Researcher: The target is a DUF7344 domain-containing protein: MPTPDTSHKSTPFDDIVEALDTRVRRRLLVQLLHRPEDEPVHVDDFDFDCDADSVAVQLHHVHLPKLADMGFVEWDDETGEVRCGPRFDLLEPVLDVLDEHEDALPDHYL

The starting minibinder is: MEEEEESEEERERRKEERAEKILKLIIRLAELMREMREEEGEEYEEEGGPPLSPSEIAFIFLVLKDEPPDMIRLVKRLMRRYRRRRR

Co-folded model of the target and the binder:
Amino acid sequence: MPTPDTSHKSTPFDDIVEALDTRVRRRLLVQLLHRPEDEPVHVDDFDFDCDADSVAVQLHHVHLPKLADMGFVEWDDETGEVRCGPRFDLLEPVLDVLDEHEDALPDHYL
Amino acid sequence: MEEEEESEEERERRKEERAEKILKLIIRLAELMREMREEEGEEYEEEGGPPLSPSEIAFIFLVLKDEPPDMIRLVKRLMRRYRRRRR
Repeated sequence: MPTPDTSHKSTPFDDIVEALDTRVRRRLLVQLLHRPEDEPVHVDDFDFDCDADSVAVQLHHVHLPKLADMGFVEWDDETGEVRCGPRFDLLEPVLDVLDEHEDALPDHYL
Repeated sequence: MEEEEESEEERERRKEERAEKILKLIIRLAELMREMREEEGEEYEEEGGPPLSPSEIAFIFLVLKDEPPDMIRLVKRLMRRYRRRRR
């Protein structure tokens, strides 16, 4: 008996849109995009252009769990390391388009 | 008084250039979204709605949500011109 999926019609792009609907997650994912896929980044080494204490709380309780649950990142809470997850390849084309058109986006979008 | 007219002309020109860049971004995102749906073989929009899902439309709106009304009007005008040329 395979999984019942007639009531679950989420597309991979729906997950991408949800991952990218917040500036903090956009900045984190673009910074991962610009690094080698297997190179971990410590959560403290990301640059968010804002209050570091507030962002650290949001990363730990909201953003990293959400991105890890979607498979876009791998997050080791004990070491604080983040790396590209198994589904990160789905984000790359969208992130590339956003990155290519950064001059069309509002200030601080990424 | 002529200085203000020239400054307004430069400002309007920059707005039009930016509106064209936003249109290109929206078109690229829409094309990418359509390609991703076709690879999945899914058909969610049979009710005669737009070719994009509500989530994809919401993402495009997130790109535009901080833009002033003048910019949104310019992008809409350019979008209509673009659609006429594609027919």

Modeller: All structures and outcomes here are computed, not measured by experiment.

Researcher: Binder K21 lies against target D103 and A104, forming a salt bridge with D103, and binder R28 touches target V97. Should K21M+R28Y bind worse than the starting design?

Modeller: Yes, far worse by prediction, with no reliable placement on the target. Methionine cannot form the salt bridge, which may contribute, though the tyrosine could matter too.

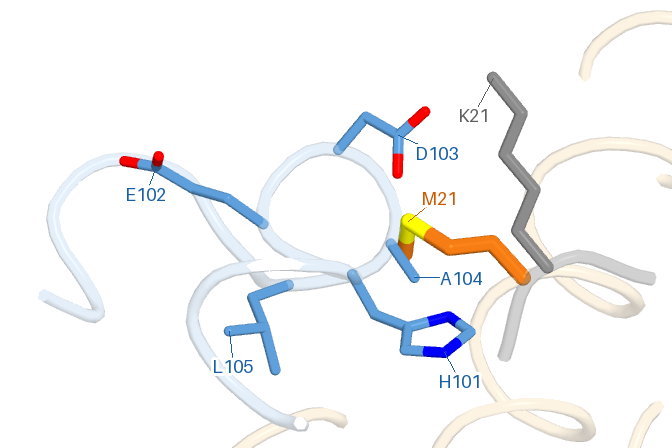
K21M near target D103 and A104, with the old side chain gray, the new one orange and target residues blue. In every panel, a dashed line is a polar contact in that particular model; the text goes by what most predictions agree on, which may be fewer bonds.

Researcher: In L29T+E42D+F59V+D66E, L29 meets target V97, F59 meets V17, D66 grazes P106 and loop residue E42 has no steady partner. Does it hold on more tightly?

Modeller: Seemingly not; its predicted grip loosens greatly, leaving the pose uncertain. Shrinking L29 and F59 probably removes hydrophobic packing on both binder helices.

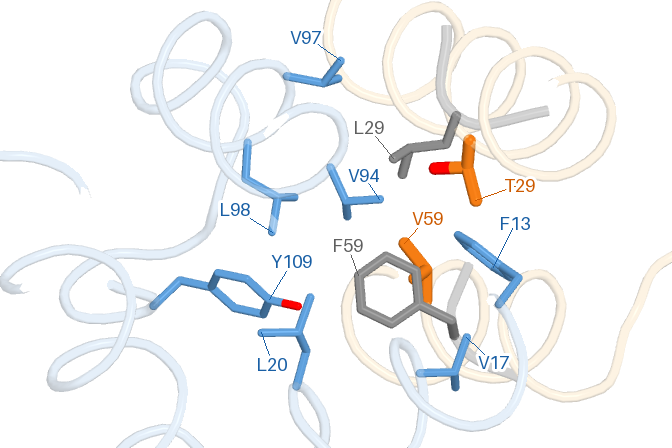
F59V and L29T near target V17 and V97.

Researcher: K21R+L25M+E56R+E67V changes the salt-bridging lysine and L25, which nestles among target V97, L98, H101 and L105. E56 has no stable contact, and E67 skims A104 and P106. Does it attach better?

Modeller: No, it is predicted to attach less well, with no dependable pose. Arginine keeps the charge and methionine stays hydrophobic, so no cause stands out.

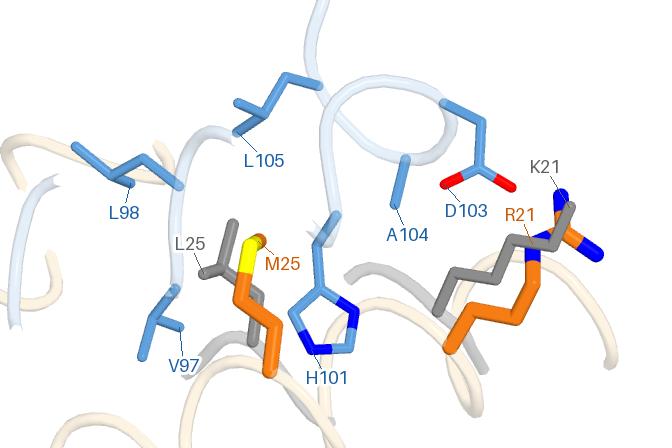
L25M and K21R near target H101 and D103.

Researcher: Binder L32 rests on target P93 and V94, and M36 on F13. Should L32K+M36R bind worse than the running best?

Modeller: Yes, much worse in the prediction, which finds no convincing pose. Both edits put charges against a hydrophobic surface, where shedding water is probably too costly.

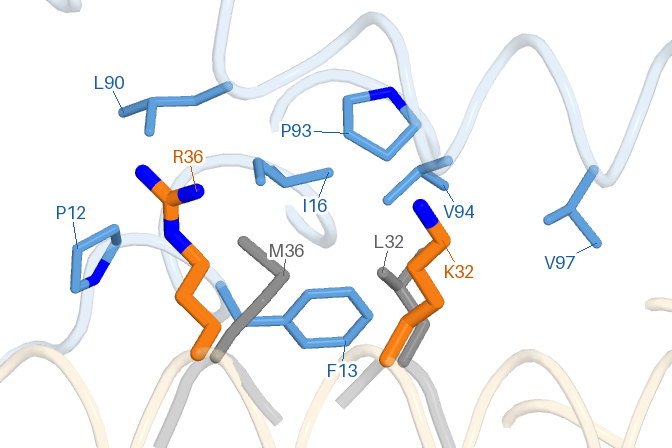
M36R and L32K near target F13, P93 and V94.

Researcher: K21N+E56V+L62I+D66N replaces the lysine at target D103, the uninvolved E56, L62 against target D21, and D66 near P106. Is its hold tighter?

Modeller: Seemingly not; the modelled hold is far looser and the placement unclear. The lost lysine or isoleucine's different branching could be responsible.

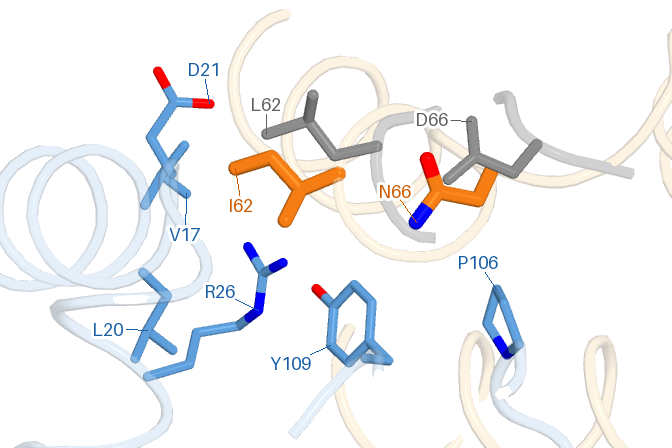
L62I and D66N near target D21 and P106.

Researcher: After K21Q+E42L, changing that same lysine and the loop glutamate with no steady partner, does the binder attach better?

Modeller: No, less well by prediction, again without a trustworthy pose. Since E42 contributed no steady contact, losing the lysine's bridge to target D103 is the likelier cause.

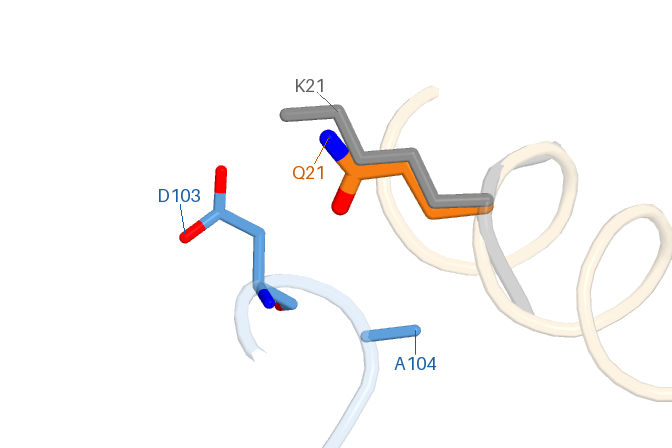
K21Q near target D103 and A104.

Researcher: Binder K24 just brushes target H101, and Y44 makes no lasting contact. Should K24N+Y44W bind worse?

Modeller: No, it should bind about the same, and the running best stays. Neither new residue engages the target, although binder F59 gains target V94. Both positions seem peripheral.

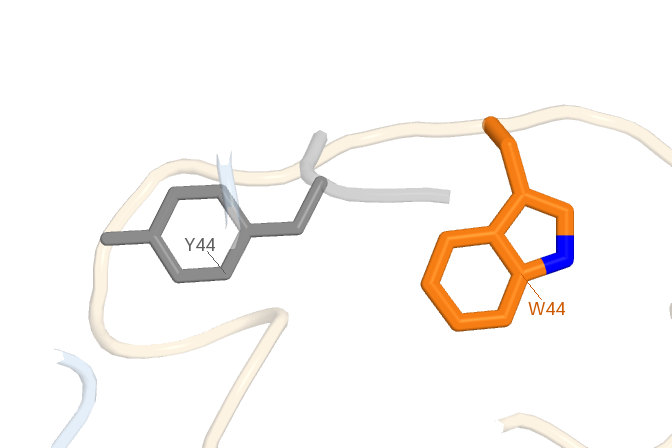
Y44W, with no target residue close enough to be drawn.

Researcher: R28 touches target V97, while E67 skims A104 and P106. Does R28Q+E67Q grip more tightly?

Modeller: Seemingly not; its predicted grip stays similar, so it is not kept. Q28 leans on target H101 and hydrogen-bonds to it, while Q67 remains marginal. Binder R18 also bonds to the D103 backbone, and F59 reaches V94. New contacts need not bring a net gain.

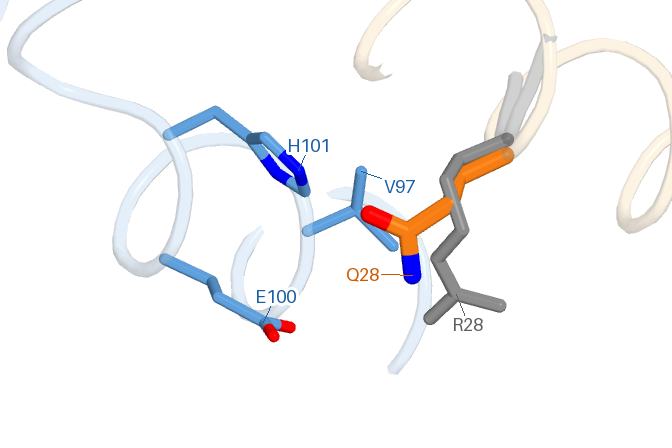
R28Q near target V97 and H101.

Researcher: Binder R18 hydrogen-bonds to the backbone of target A104 and L105, and I22 touches A104. Does R18Q+I22V attach better?

Modeller: No, about as before in the model, so the starting design stays. Q18 bonds to the D103 backbone instead, and V22 keeps A104. Binder L25 trades V97 for A104, and F59 adds V94. The replacements apparently do comparable jobs.

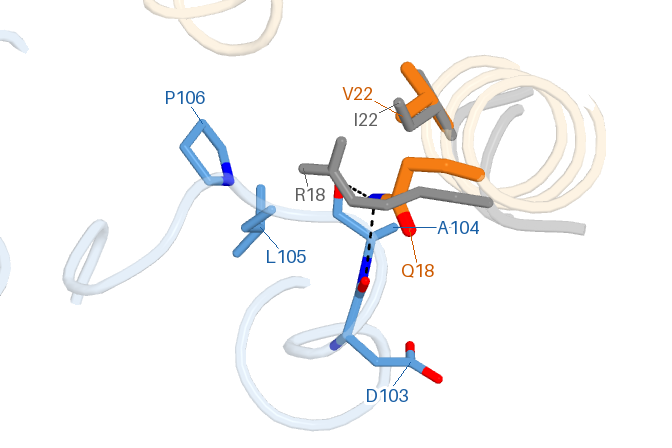
R18Q and I22V near target D103, A104 and L105.

Researcher: In I22V+R28E+I57E+F59M, I22 touches target A104, R28 touches V97, F59 touches V17 and I57 has no steady partner. Should it bind worse?

Modeller: No, it is predicted to bind far better and becomes the running best, with all four edits carried forward. E28 hydrogen-bonds to target H101, V22 keeps A104, E57 stays uninvolved and M59 only grazes V17. Binder L29 gains L98, M33 gains I16 and A58 gains F13, while M36 loses F13.

Glutamate may suit the histidine and this acidic target may tolerate it locally, while the slimmer methionine may let the helices settle. No edit is isolated, and Q28 bonded to H101 without a gain, so that bond alone is an incomplete explanation.

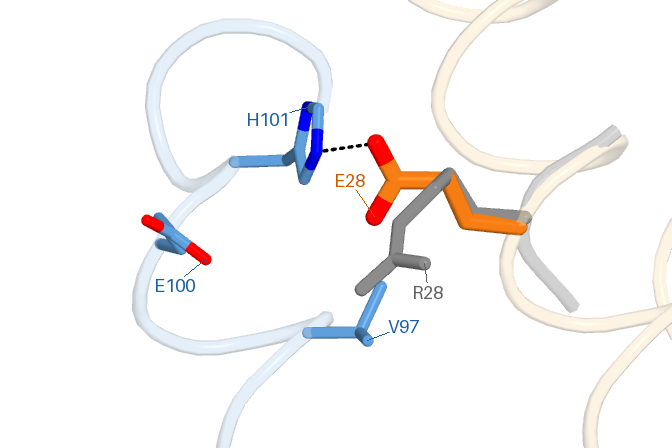
R28E near target V97, E100 and H101.

Researcher: L25 now sits among target V97, H101, A104 and L105, and S55 brushes F13. Does L25Q+S55I hold on more tightly?

Modeller: Seemingly not; the predicted grip weakens sharply and no pose is credible. A polar amide probably suits that largely hydrophobic patch poorly, though I55 may contribute.

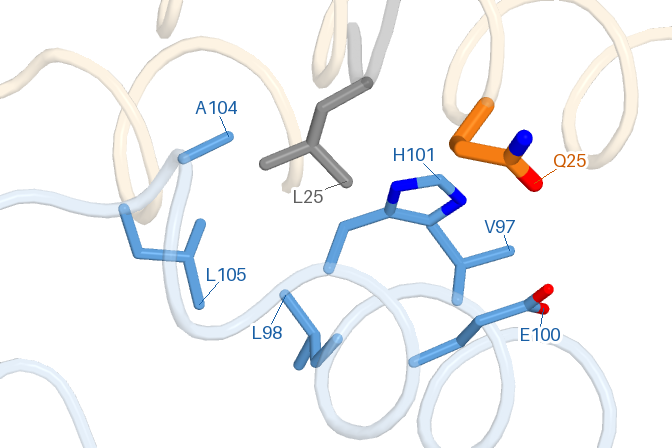
L25Q near target V97, H101, A104 and L105.

Researcher: L25V+E40M changes the same leucine and a glutamate on the first helix with no steady contact. Does it attach better?

Modeller: Yes, it is predicted to attach better, and both edits enter the running best. V25 retains only target H101, while M40 reaches P12. Binder V63 gains P106, and M36 loses its packing with I16. Methionine may extend the hydrophobic interface while valine keeps position 25 nonpolar, but their shares cannot be separated.

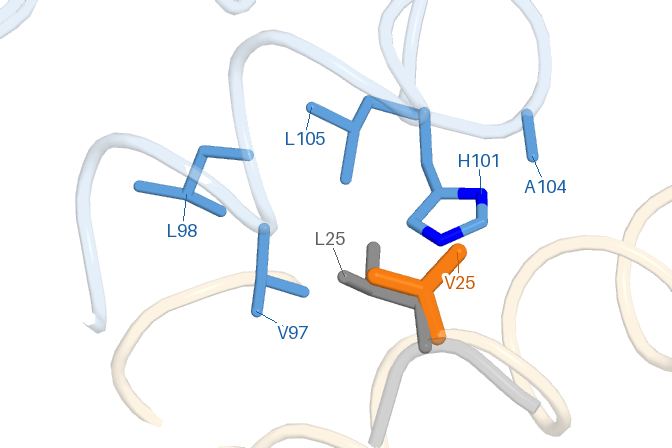
L25V near target V97, H101 and L105.

Researcher: Binder E28 touches target V97 and hydrogen-bonds to H101, close to the like-charged E100. A58 rests on F13. Should E28Y+A58F bind worse?

Modeller: Yes, far worse by prediction. Y28 keeps V97 but loses the hydrogen bond. F58 touches F13 and V17, and binder M36 gains P93. The added packing does not compensate, perhaps because the rings crowd the interface.

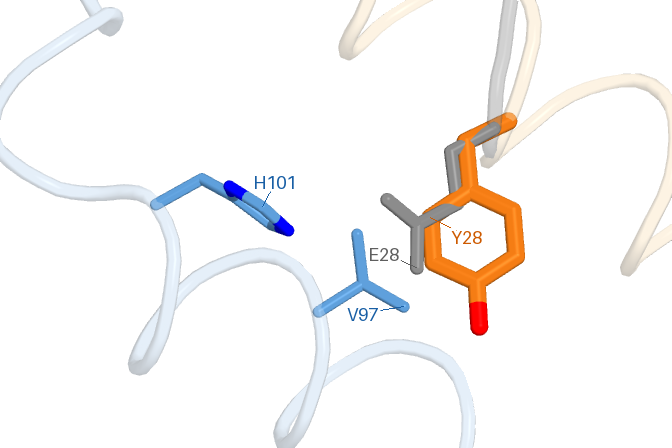
E28Y near target V97 and H101.

Researcher: R18E+E28L+L29M+M36Q changes R18, faintly touching target P106; E28, bonded to H101; L29, against V97 and L98; and M36, skimming I16 and L90. Is its grip tighter?

Modeller: Seemingly not; the computed grip is far looser and the binder shifts. E18, L28 and Q36 have no steady contacts, M29 merely grazes V97, and L32 loses V94. The first helix appears to lose much of its footing.

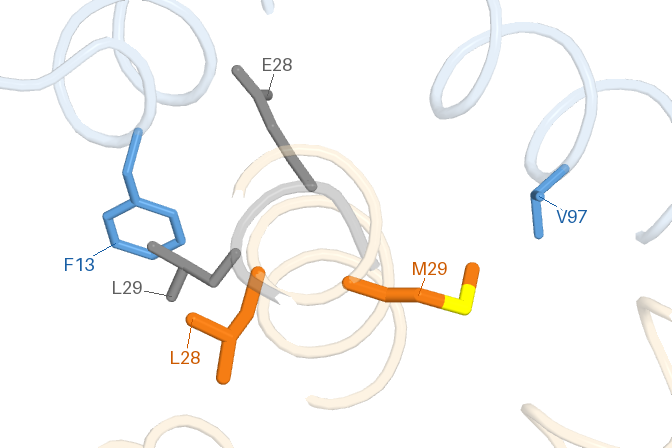
L29M and E28L near target F13 and V97.

Researcher: Binder K21 now rests on target A104, and V63 on P106. Does K21S+V63A attach better?

Modeller: No, less well in the model, and the pose moves. S21 keeps A104, but A63 only skims L105 and Y109. Binder R18, E28 and M36 gain contacts, while E28 loses V97, A58 loses F13 and K65 loses its bond to the D21 backbone. Alanine may be too small to steady the second helix against P106.

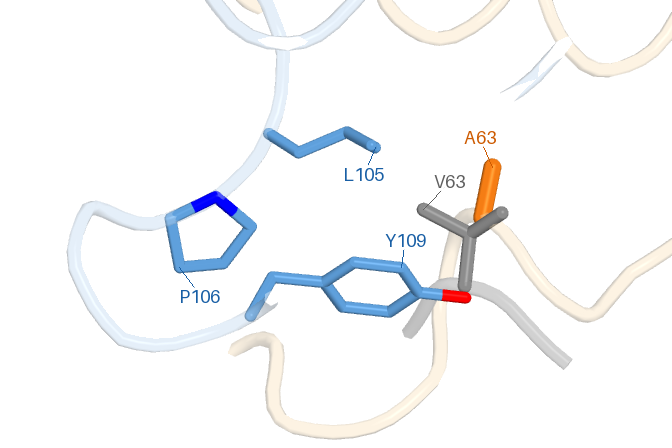
V63A near target L105, P106 and Y109.

Researcher: In L32E+R37I+L62F+L64A, L32 covers target P93 and V94, R37 meets F13 and L64 grazes P106. L62 touches L20 and has a backbone hydrogen bond to Y109. Should it bind worse?

Modeller: Yes, much worse by prediction, with no secure placement. As with lysine earlier, a charge at 32 probably suits its hydrophobic partners badly, though the other edits may also matter.

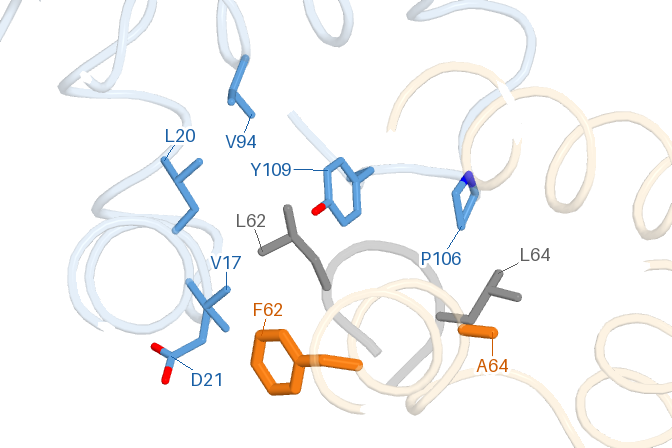
L62F and L64A near target L20, P106 and Y109.

Researcher: In M59F+L62V+K65H+E67M, M59 brushes target F13 and V17, L62 meets L20 and Y109, K65 lies on D21 and bonds to its backbone, and E67 touches P106. Does it hold more tightly?

Modeller: Seemingly not; its predicted hold is far weaker. F59 contacts I16, V17, L20 and V94, V62 moves to V17 and D21, H65 loses the hydrogen bond and M67 keeps P106. Binder E28 swaps packing on V97 for H101, A58 loses F13 and V63 loses P106. The ring may gain contacts at its neighbours' expense.

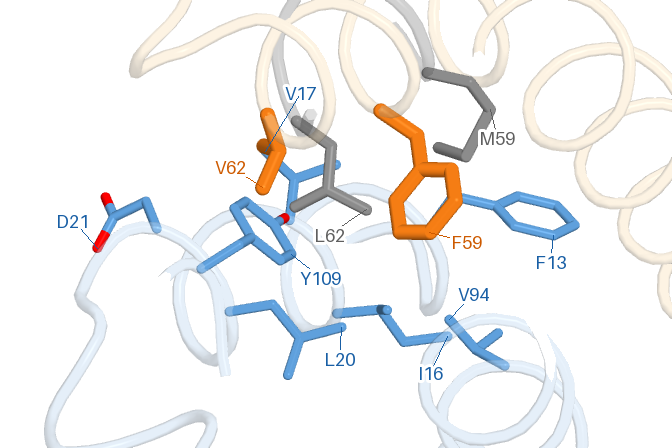
L62V and M59F near target V17, L20 and D21.

Researcher: In K21E+V22L+P54V+L62K, K21 touches target A104, V22 skims A104 and P106, P54 brushes F13, and L62 meets L20 and Y109. Does it attach better?

Modeller: No, it is predicted to attach far less well. E21 and L22 only graze A104, and V54 has no steady partner. K62 forms a salt bridge with target D21 but gives up L20 and Y109. Binder M59 gains V17, while A58 loses F13 and V63 loses P106. The bridge apparently cannot offset the lost packing.

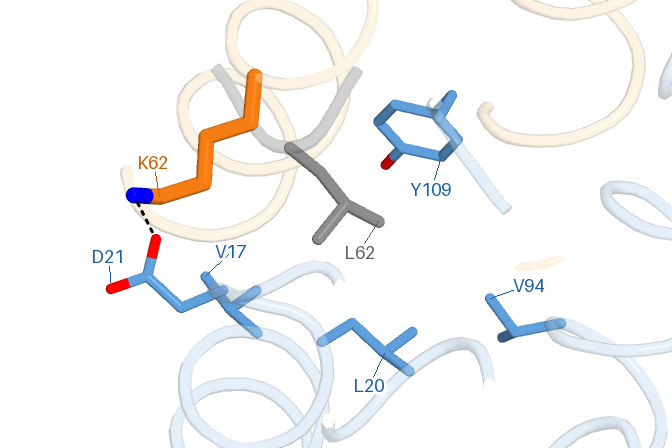
L62K near target L20, D21 and Y109.

Researcher: Which design is best overall?

Modeller: It is I22V+L25V+R28E+E40M+I57E+F59M, with a confidently modelled interface and far better predicted binding than the start: MEEEEESEEERERRKEERAEKVLKVIIELAELMREMREEMGEEYEEEGGPPLSPSEEAMIFLVLKDEPPDMIRLVKRLMRRYRRRRR

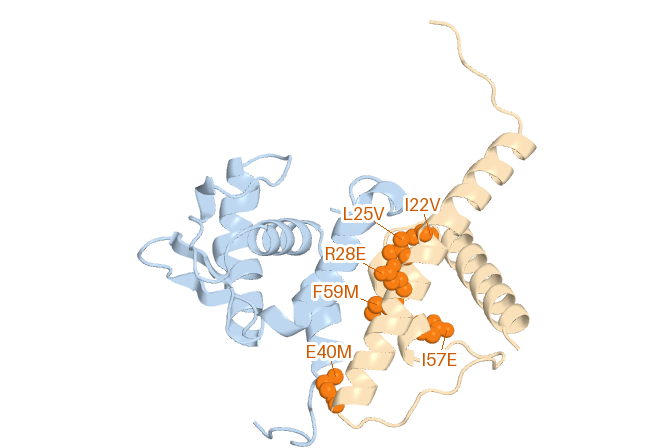
The final complex, with the target pale blue, the binder pale orange and side chains that differ from the start as orange spheres.

Researcher: What does this target want from a binder?

Modeller: The predictions favor a largely hydrophobic face, although grouped edits make each position's role an inference. On the first helix, L29 and L32 cover target P93, V94, V97 and L98, M33 and R37 meet F13, and M40 reaches P12. A compact nonpolar residue at 25 and a hydrogen-bonding glutamate at 28 suit target H101, with lysine retained at 21 beside A104.

On the second helix, they favor a small residue at 58 against target F13, methionine at 59, leucine at 62 against L20 and valine at 63 against P106. In the following loop, K65 bonds to the D21 backbone and E67 touches P106.

They disfavor charges at 32, glutamine at 25, tyrosine or leucine at 28, a bulky ring at 58, and replacing K21 or L62, even where that brings a new salt bridge.